Designing a minibinder against PurS

The target is PurS from Bacteroidota, a subunit of phosphoribosylformylglycinamidine synthase, an enzyme of purine biosynthesis.

Target sequence: MKFIAEINVMPLKALLDPQGKAVGMTMHNIGYTEVTNVRVGKHITMEIEAPSKNAALEKVNEACSKILSNPVMEGFEYTVKEIKG

Starting minibinder, 92 residues: GRLSARDRATLRRLYERLVWARDEFRRLGMPEDEEKYREAAAYIEQILERGEVGDEAFRRLVDEYLALTESGEEVDQAEFAVRFAELAFERR

In silico complex, binder last:
Amino acid sequence: MKFIAEINVMPLKALLDPQGKAVGMTMHNIGYTEVTNVRVGKHITMEIEAPSKNAALEKVNEACSKILSNPVMEGFEYTVKEIKG
Amino acid sequence: GRLSARDRATLRRLYERLVWARDEFRRLGMPEDEEKYREAAAYIEQILERGEVGDEAFRRLVDEYLALTESGEEVDQAEFAVRFAELAFERR
Repeated sequence: MKFIAEINVMPLKALLDPQGKAVGMTMHNIGYTEVTNVRVGKHITMEIEAPSKNAALEKVNEACSKILSNPVMEGFEYTVKEIKG
Repeated sequence: GRLSARDRATLRRLYERLVWARDEFRRLGMPEDEEKYREAAAYIEQILERGEVGDEAFRRLVDEYLALTESGEEVDQAEFAVRFAELAFERR
């Protein structure tokens, strides 16, 4: 069975998001002074073959915690649904 | 003398966080932000190596951070990293 995972990885706090700070400073410098609290994360999609939805969820959770995020600095959330052709 | 194994581990994790931020700001070409985190990391490293640091304000913030983490209260790790960086920059 084939599944698609949709994953969001975000900095835990906007204050310690260097990429978000860099983007925010650039926006302010070019005139978007009304913009605050820019946060920059990653949206990741992947397809996975697994024998069940529970097995897919376990592998996706493992990938998020071990590979796709820095658990000290980032949080993650995801959805998994079956792909039927 | 005053650093338990738990406190040393806590400060080592804080150190790693400060170094991470230092390196990210360096890669982004933001030298003032890089300097803040470099200075804070240096203060934490000094405490880890020698058990103390000469700056009283910085030491008080370290003591507050350690007390909160020991009490079991939720500690905003990003907020404290920013506070350490700003204080180190002010005290340089």

The site centres on a target loop, Leu12 to Asp17, and the following helix, which presents Pro18, Gln19, Lys21, Ala22 and Met25. Target Pro11, Arg39, Val72 and Met73 complete it. All structures and binding effects described here are computed predictions rather than measurements.

Each variant is made from, and compared with, the working design, meaning the best so far. Mutations are always in the binder.

What verdict would you give phenylalanine 25 to isoleucine for binding the target?

Prediction: Unfavourable; binding goes down. Phe25, in the binder's first helix, rests against target Pro18 and Lys21, whereas the variant cannot be placed reliably on the target. A smaller, branched side chain probably cannot replace the broad ring. Phe25 stays.

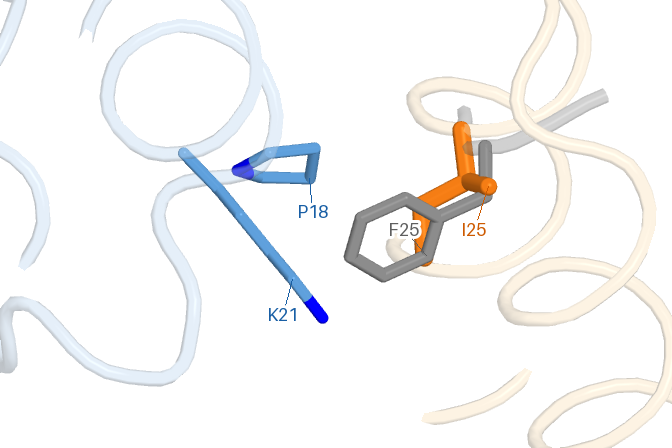
Phenylalanine 25 to isoleucine, with the old side chain in gray, the new one in orange, and target Pro18 and Lys21 in blue. Here and below, any dashes link polar atoms that lie close in one sampled model; only those that persist from model to model count as bonds in the text.

How would you summarise the binding consequence of arginine 17 to methionine, glutamate 24 to lysine and aspartate 33 to lysine together?

Prediction: Reduced binding. In the first helix, Arg17 meets target Met73 and Glu24 meets target Pro18, while Asp33 in the second forms a salt bridge with target Lys21. The variant has no dependable binding position and is dropped. The new lysines may repel target Lys21, but no single mutation can be blamed.

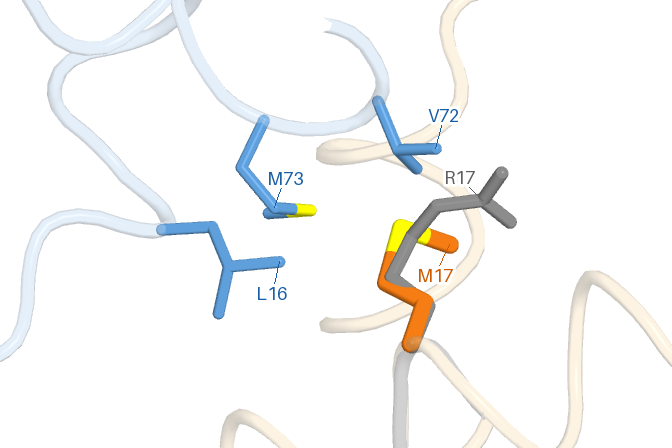
Arginine 17 to methionine, overlaid on the earlier design's pose, with target Leu16, Val72 and Met73.

True or false: compared with the working design, glutamate 24 to tyrosine changes binding very little?

Prediction: False; binding deteriorates. Glu24 lies against target Pro18, and with tyrosine the binder's placement becomes uncertain. Aromatic rings often stack well on proline, but this position may not accommodate one. Glu24 stays.

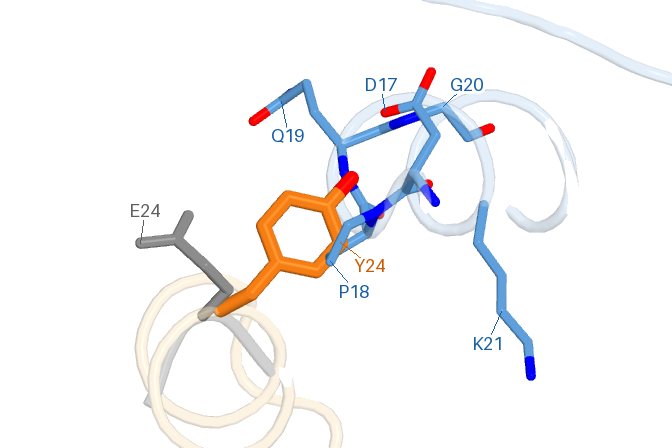
Glutamate 24 to tyrosine, overlaid on the earlier design's pose, with target Asp17 through Lys21.

In which direction does alanine 21 to glutamine shift affinity for the target?

Prediction: Upward; affinity likely rises. Ala21, in the first helix, only grazes target Leu16. Glutamine hydrogen bonds to that residue's backbone and also leans on target Pro18, so its length and amide tip probably explain the gain. Binder Phe25 picks up contact with target Leu16 as binder Tyr37 loses it. Gln21 joins the working design.

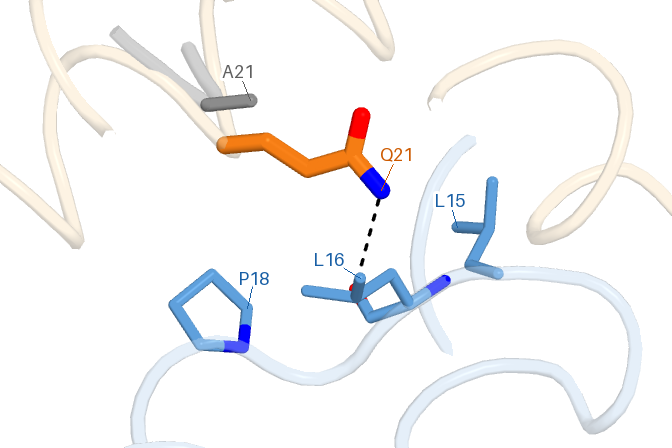
Alanine 21 to glutamine, with target Leu15, Leu16 and Pro18.

Is binding increased, decreased or unchanged by alanine 78 to threonine?

Prediction: Decreased. Ala78, in the fourth helix, touches target Leu16 and shares a backbone hydrogen bond with target Ala14. Threonine keeps the packing but loses the bond, perhaps because its branched side chain shifts the local backbone. Ala78 stays.

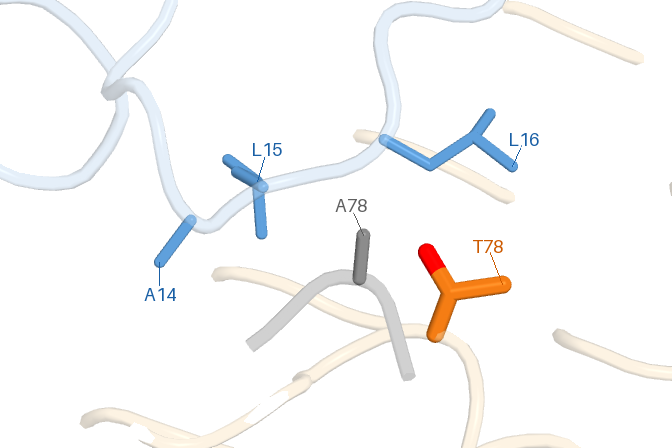
Alanine 78 to threonine, with target Ala14, Leu15 and Leu16.

What verdict would you give glutamine 21 to alanine, glutamate 24 to leucine and proline 31 to glutamate together?

Prediction: Strongly unfavourable; binding goes far down. The mutations remove Gln21's hydrogen bond to target Leu16 and replace two side chains resting on target Pro18. Pro31, in the second helix, has no lasting target contact. No reliable complex emerges, and the variant is discarded. The lost bond plausibly contributes, though this variant cannot separate the effects.

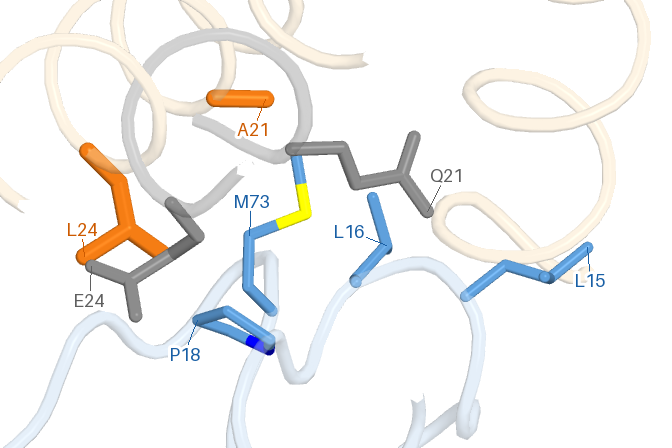
Glutamine 21 to alanine and glutamate 24 to leucine, with target Leu15, Leu16, Pro18 and Met73.

How would you summarise the binding consequence of aspartate 7 to asparagine?

Prediction: Enhanced binding. This removes a negative charge from the first helix, where neither side chain steadily touches the target. Elsewhere, binder Thr69 gains packing with target Ala14, binder Val75 gains a backbone hydrogen bond to it, and binder Glu74 takes over from Ala78 against target Leu16. The effect appears indirect, and the contacts do not reveal its cause. Asn7 is carried forward.

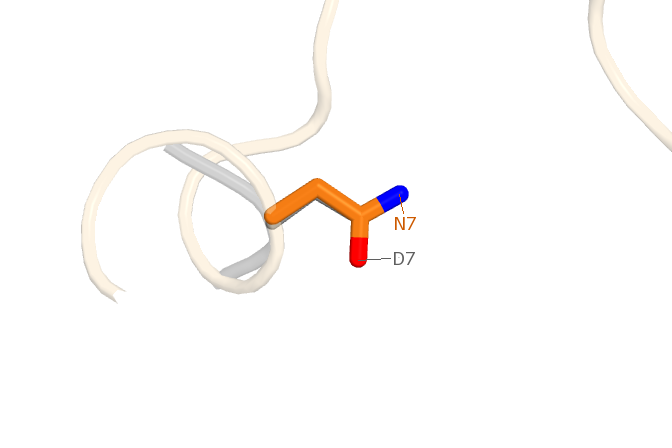
Aspartate 7 to asparagine, with no target residue near enough to draw.

True or false: combining arginine 17 to isoleucine, arginine 59 to aspartate and threonine 69 to methionine changes binding very little?

Prediction: False; binding improves. Arg17 touches target Leu15, Val72 and Met73 and hydrogen bonds to the Val72 backbone, while isoleucine keeps only Leu15, a hydrophobic partner. In the third helix, position 59 has no steady contact either way, and Met69 meets target Ala14 as threonine does. These contacts neither explain the gain nor single out a mutation. All three enter the working design.

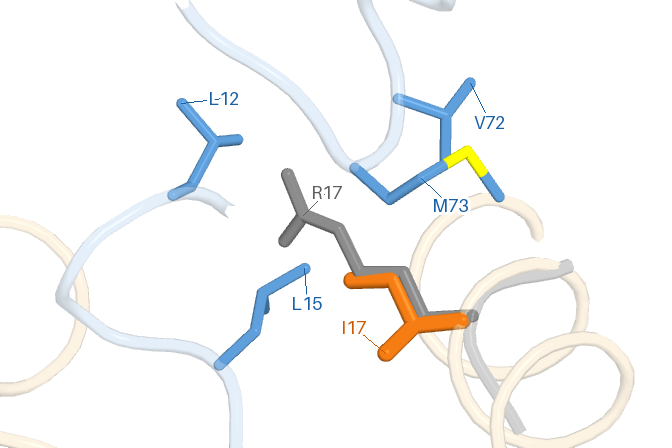
Arginine 17 to isoleucine, with target Leu12, Leu15, Val72 and Met73.

In which direction does alanine 5 to proline shift affinity?

Prediction: Neither direction; affinity is likely about the same. Neither residue engages the target. Proline often disrupts helices, but may be tolerated this near the beginning of the first one. Ala5 stays.

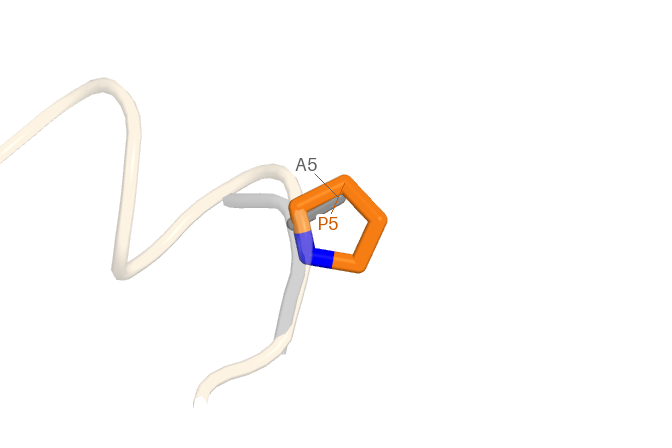
Alanine 5 to proline, with no target residue near enough to draw.

Would you classify binding after glycine 72 to glutamine as increased, decreased or unchanged?

Prediction: Essentially unchanged. This binder loop position only brushes target Lys13 with either residue, so the added amide apparently finds no useful partner. Gly72 stays.

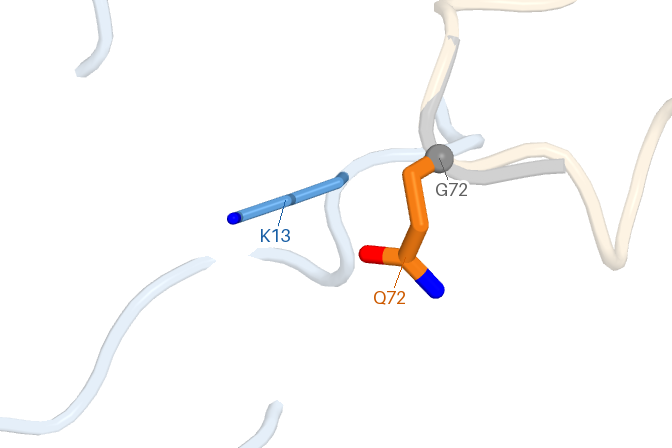
Glycine 72 to glutamine, with target Lys13.

What verdict would you give alanine 40 to histidine?

Prediction: Neutral; binding is about flat. This second-helix position makes no lasting target contact before or after, which may be why the larger side chain matters little. Ala40 stays.

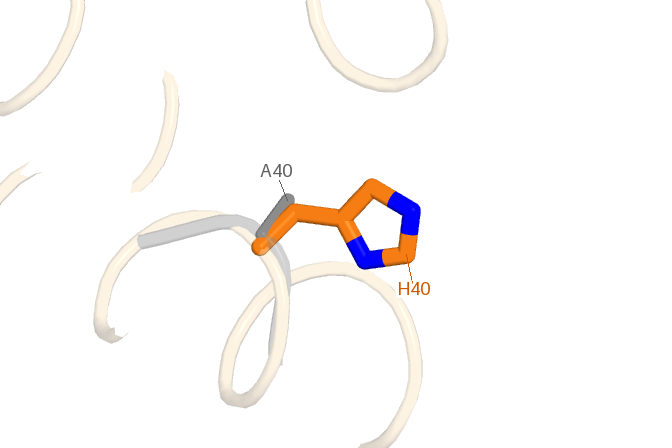
Alanine 40 to histidine, with no target residue near enough to draw.

How would you summarise the binding consequence of phenylalanine 25 to aspartate?

Prediction: Greatly reduced binding. Phe25 now spans target Leu16, Pro18 and Lys21, and with aspartate the binder finds no convincing position. Even with a lysine nearby, a short, charged group seems a poor match for this largely nonpolar patch. Phe25 stays.

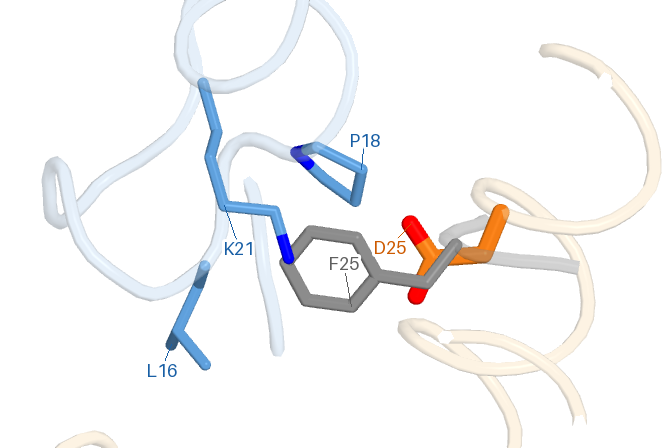
Phenylalanine 25 to aspartate, with target Leu16, Pro18 and Lys21.

True or false: aspartate 33 to glutamate changes binding very little?

Prediction: True. Asp33 forms a salt bridge with target Lys21, whereas the longer glutamate hardly contacts it. That exact pairing seems dispensable, at least while the negative charge remains. Asp33 stays.

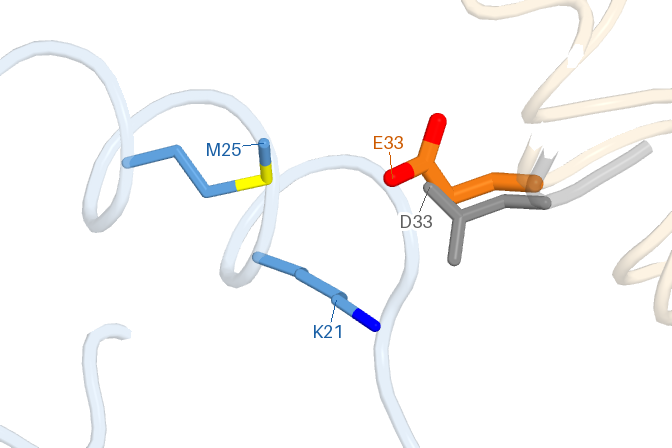
Aspartate 33 to glutamate, with target Lys21 and Met25.

In which direction does glutamate 24 to phenylalanine shift affinity?

Prediction: Downward; affinity likely drops sharply. The ring keeps contact with target Pro18 and adds Gln19, but binder Glu16 leaves target Val72 and binder Leu28 leaves target Ala22. Bulk here may unseat the first helix, which would also fit the tyrosine result. Glu24 stays.

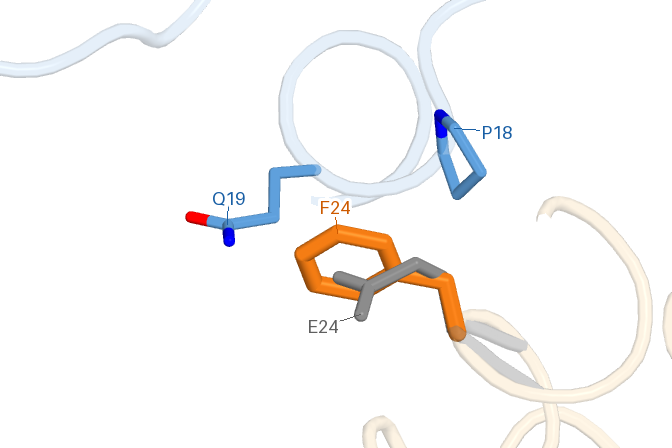
Glutamate 24 to phenylalanine, with target Pro18 and Gln19.

Is binding increased, decreased or unchanged by glutamine 21 to alanine alone?

Prediction: Decreased. Alanine touches target Leu16 but gives up the hydrogen bond to its backbone and the packing against target Pro18. Binder Tyr37 regains target Leu16, yet binder Glu74 loses a salt bridge with target Arg39, and binder Gln77 loses its own bond to the Leu16 backbone. Gln21 appears to support neighbouring interactions, and it stays.

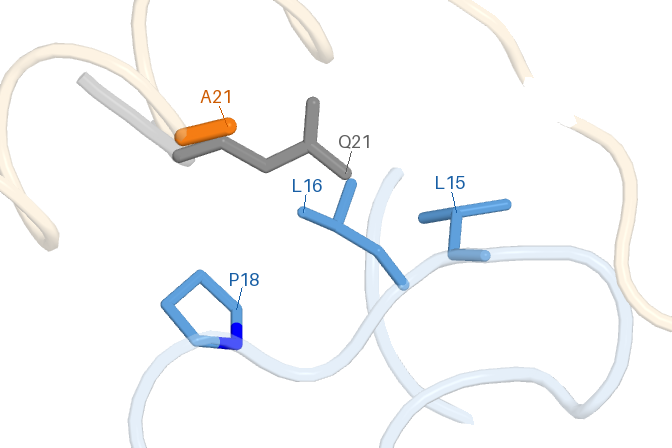
Glutamine 21 to alanine, with target Leu15, Leu16 and Pro18.

What verdict would you give phenylalanine 25 to tryptophan?

Prediction: Neutral; binding is roughly flat. Tryptophan holds target Pro18 and Lys21 but not Leu16. Binder Trp20 gains target Pro11, and binder Glu74 gains a salt bridge with target Lys21. Meanwhile, binder Leu28 and Met30 lose target Ala22, and Met30 also loses target Met25. The changes seem to cancel, suggesting that another aromatic ring can serve here. Phe25 stays.

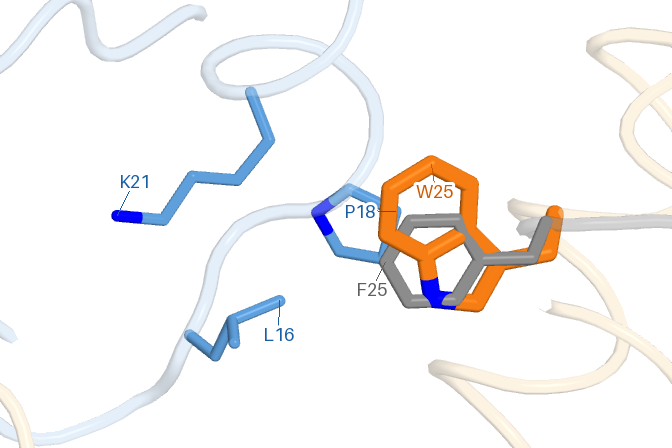
Phenylalanine 25 to tryptophan, with target Leu16, Pro18 and Lys21.

How would you summarise the binding consequence of glutamate 16 to tryptophan, glutamate 24 to phenylalanine and methionine 30 to leucine together?

Prediction: Greatly reduced binding. First-helix position 16 trades packing against target Val72 for a glancing touch on Met73. Loop residue Met30 covers target Ala22 and Met25, while leucine scarcely reaches Ala22. Phe24 again meets target Pro18 and Gln19. Its effect alone could account for the drop, so the cost of the other two is unclear. None is kept.

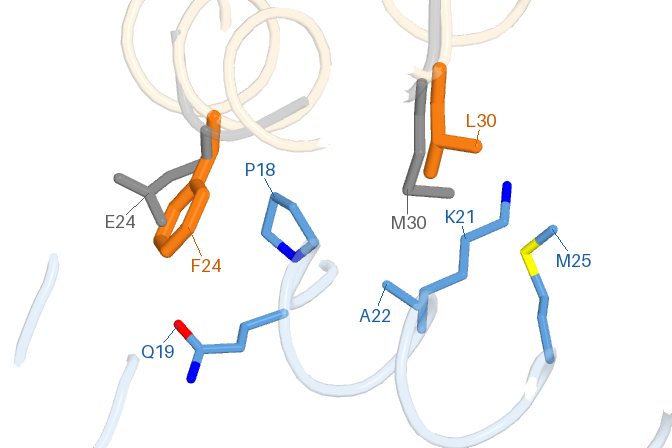
Methionine 30 to leucine and glutamate 24 to phenylalanine, with target Pro18, Gln19, Lys21, Ala22 and Met25.

True or false: arginine 27 to lysine changes binding very little?

Prediction: True. Arg27, in the first helix, hydrogen bonds to target Gln19. Lysine keeps the charge but makes no stable contact, suggesting that this bond contributes little. Arg27 stays.

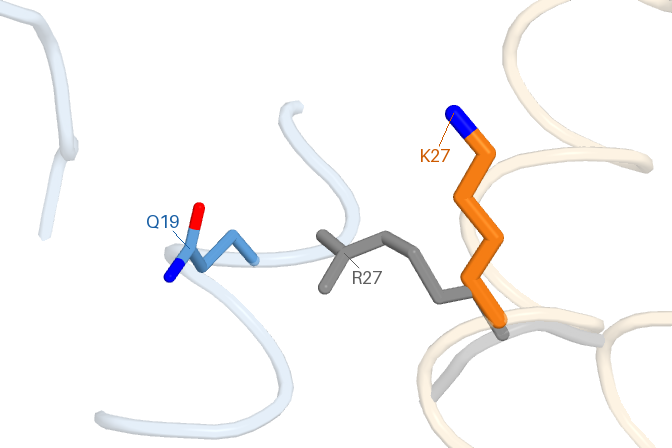
Arginine 27 to lysine, with target Gln19.

In which direction does glutamine 77 to tyrosine shift affinity?

Prediction: Downward; affinity likely falls steeply. Gln77, in the fourth helix, hydrogen bonds to the backbone of target Ala14 and Leu16 while resting against Leu15. Tyrosine touches target Ala14 and Leu15 but makes neither bond. Its ring probably cannot reproduce the amide's paired donor and acceptor. Gln77 stays.

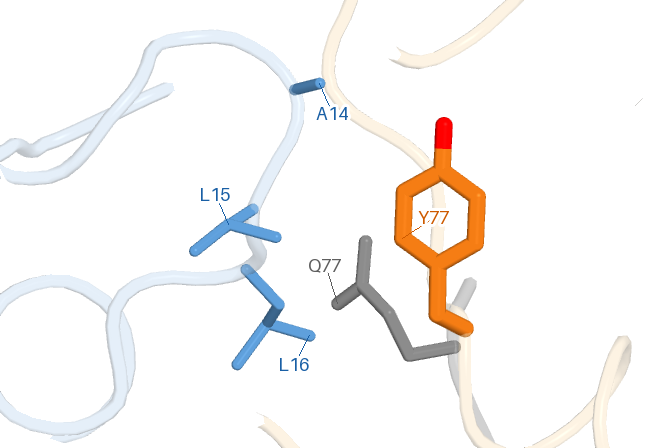
Glutamine 77 to tyrosine, with target Ala14, Leu15 and Leu16.

The best design overall carries aspartate 7 to asparagine, arginine 17 to isoleucine, alanine 21 to glutamine, arginine 59 to aspartate and threonine 69 to methionine. It is predicted to bind far better than the start, with a confidently modelled interface.

Final sequence: GRLSARNRATLRRLYEILVWQRDEFRRLGMPEDEEKYREAAAYIEQILERGEVGDEAFDRLVDEYLALMESGEEVDQAEFAVRFAELAFERR

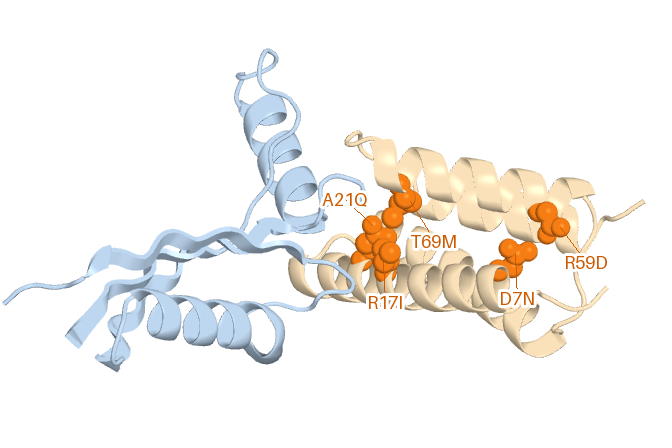
The final complex, with the target in pale blue, the binder in pale orange and side chains that differ from the start as orange spheres.

What does this target want from a binder?

The predictions favour hydrogen bonds to the backbone of the target loop at Ala14 and Leu16, supplied by glutamines at binder positions 21 and 77 and by the backbone of binder Val75. They also favour an aromatic residue at binder position 25, phenylalanine or tryptophan, against target Pro18 and Lys21. Binder Ile17, Trp20, Leu28, Met30 and Met69 provide the surrounding hydrophobic packing, and binder Glu74 pairs with target Arg39, though their individual worth is untested. The contacts of binder Arg27 and Asp33 seem less important, while Asn7 appears to help from outside the interface.

The predictions argue against replacing binder Glu24 with an aromatic residue, removing the ring at position 25, giving up either glutamine, or putting threonine at position 78. Extra local packing is not expected to help when it costs backbone hydrogen bonds or contacts elsewhere along the first helix.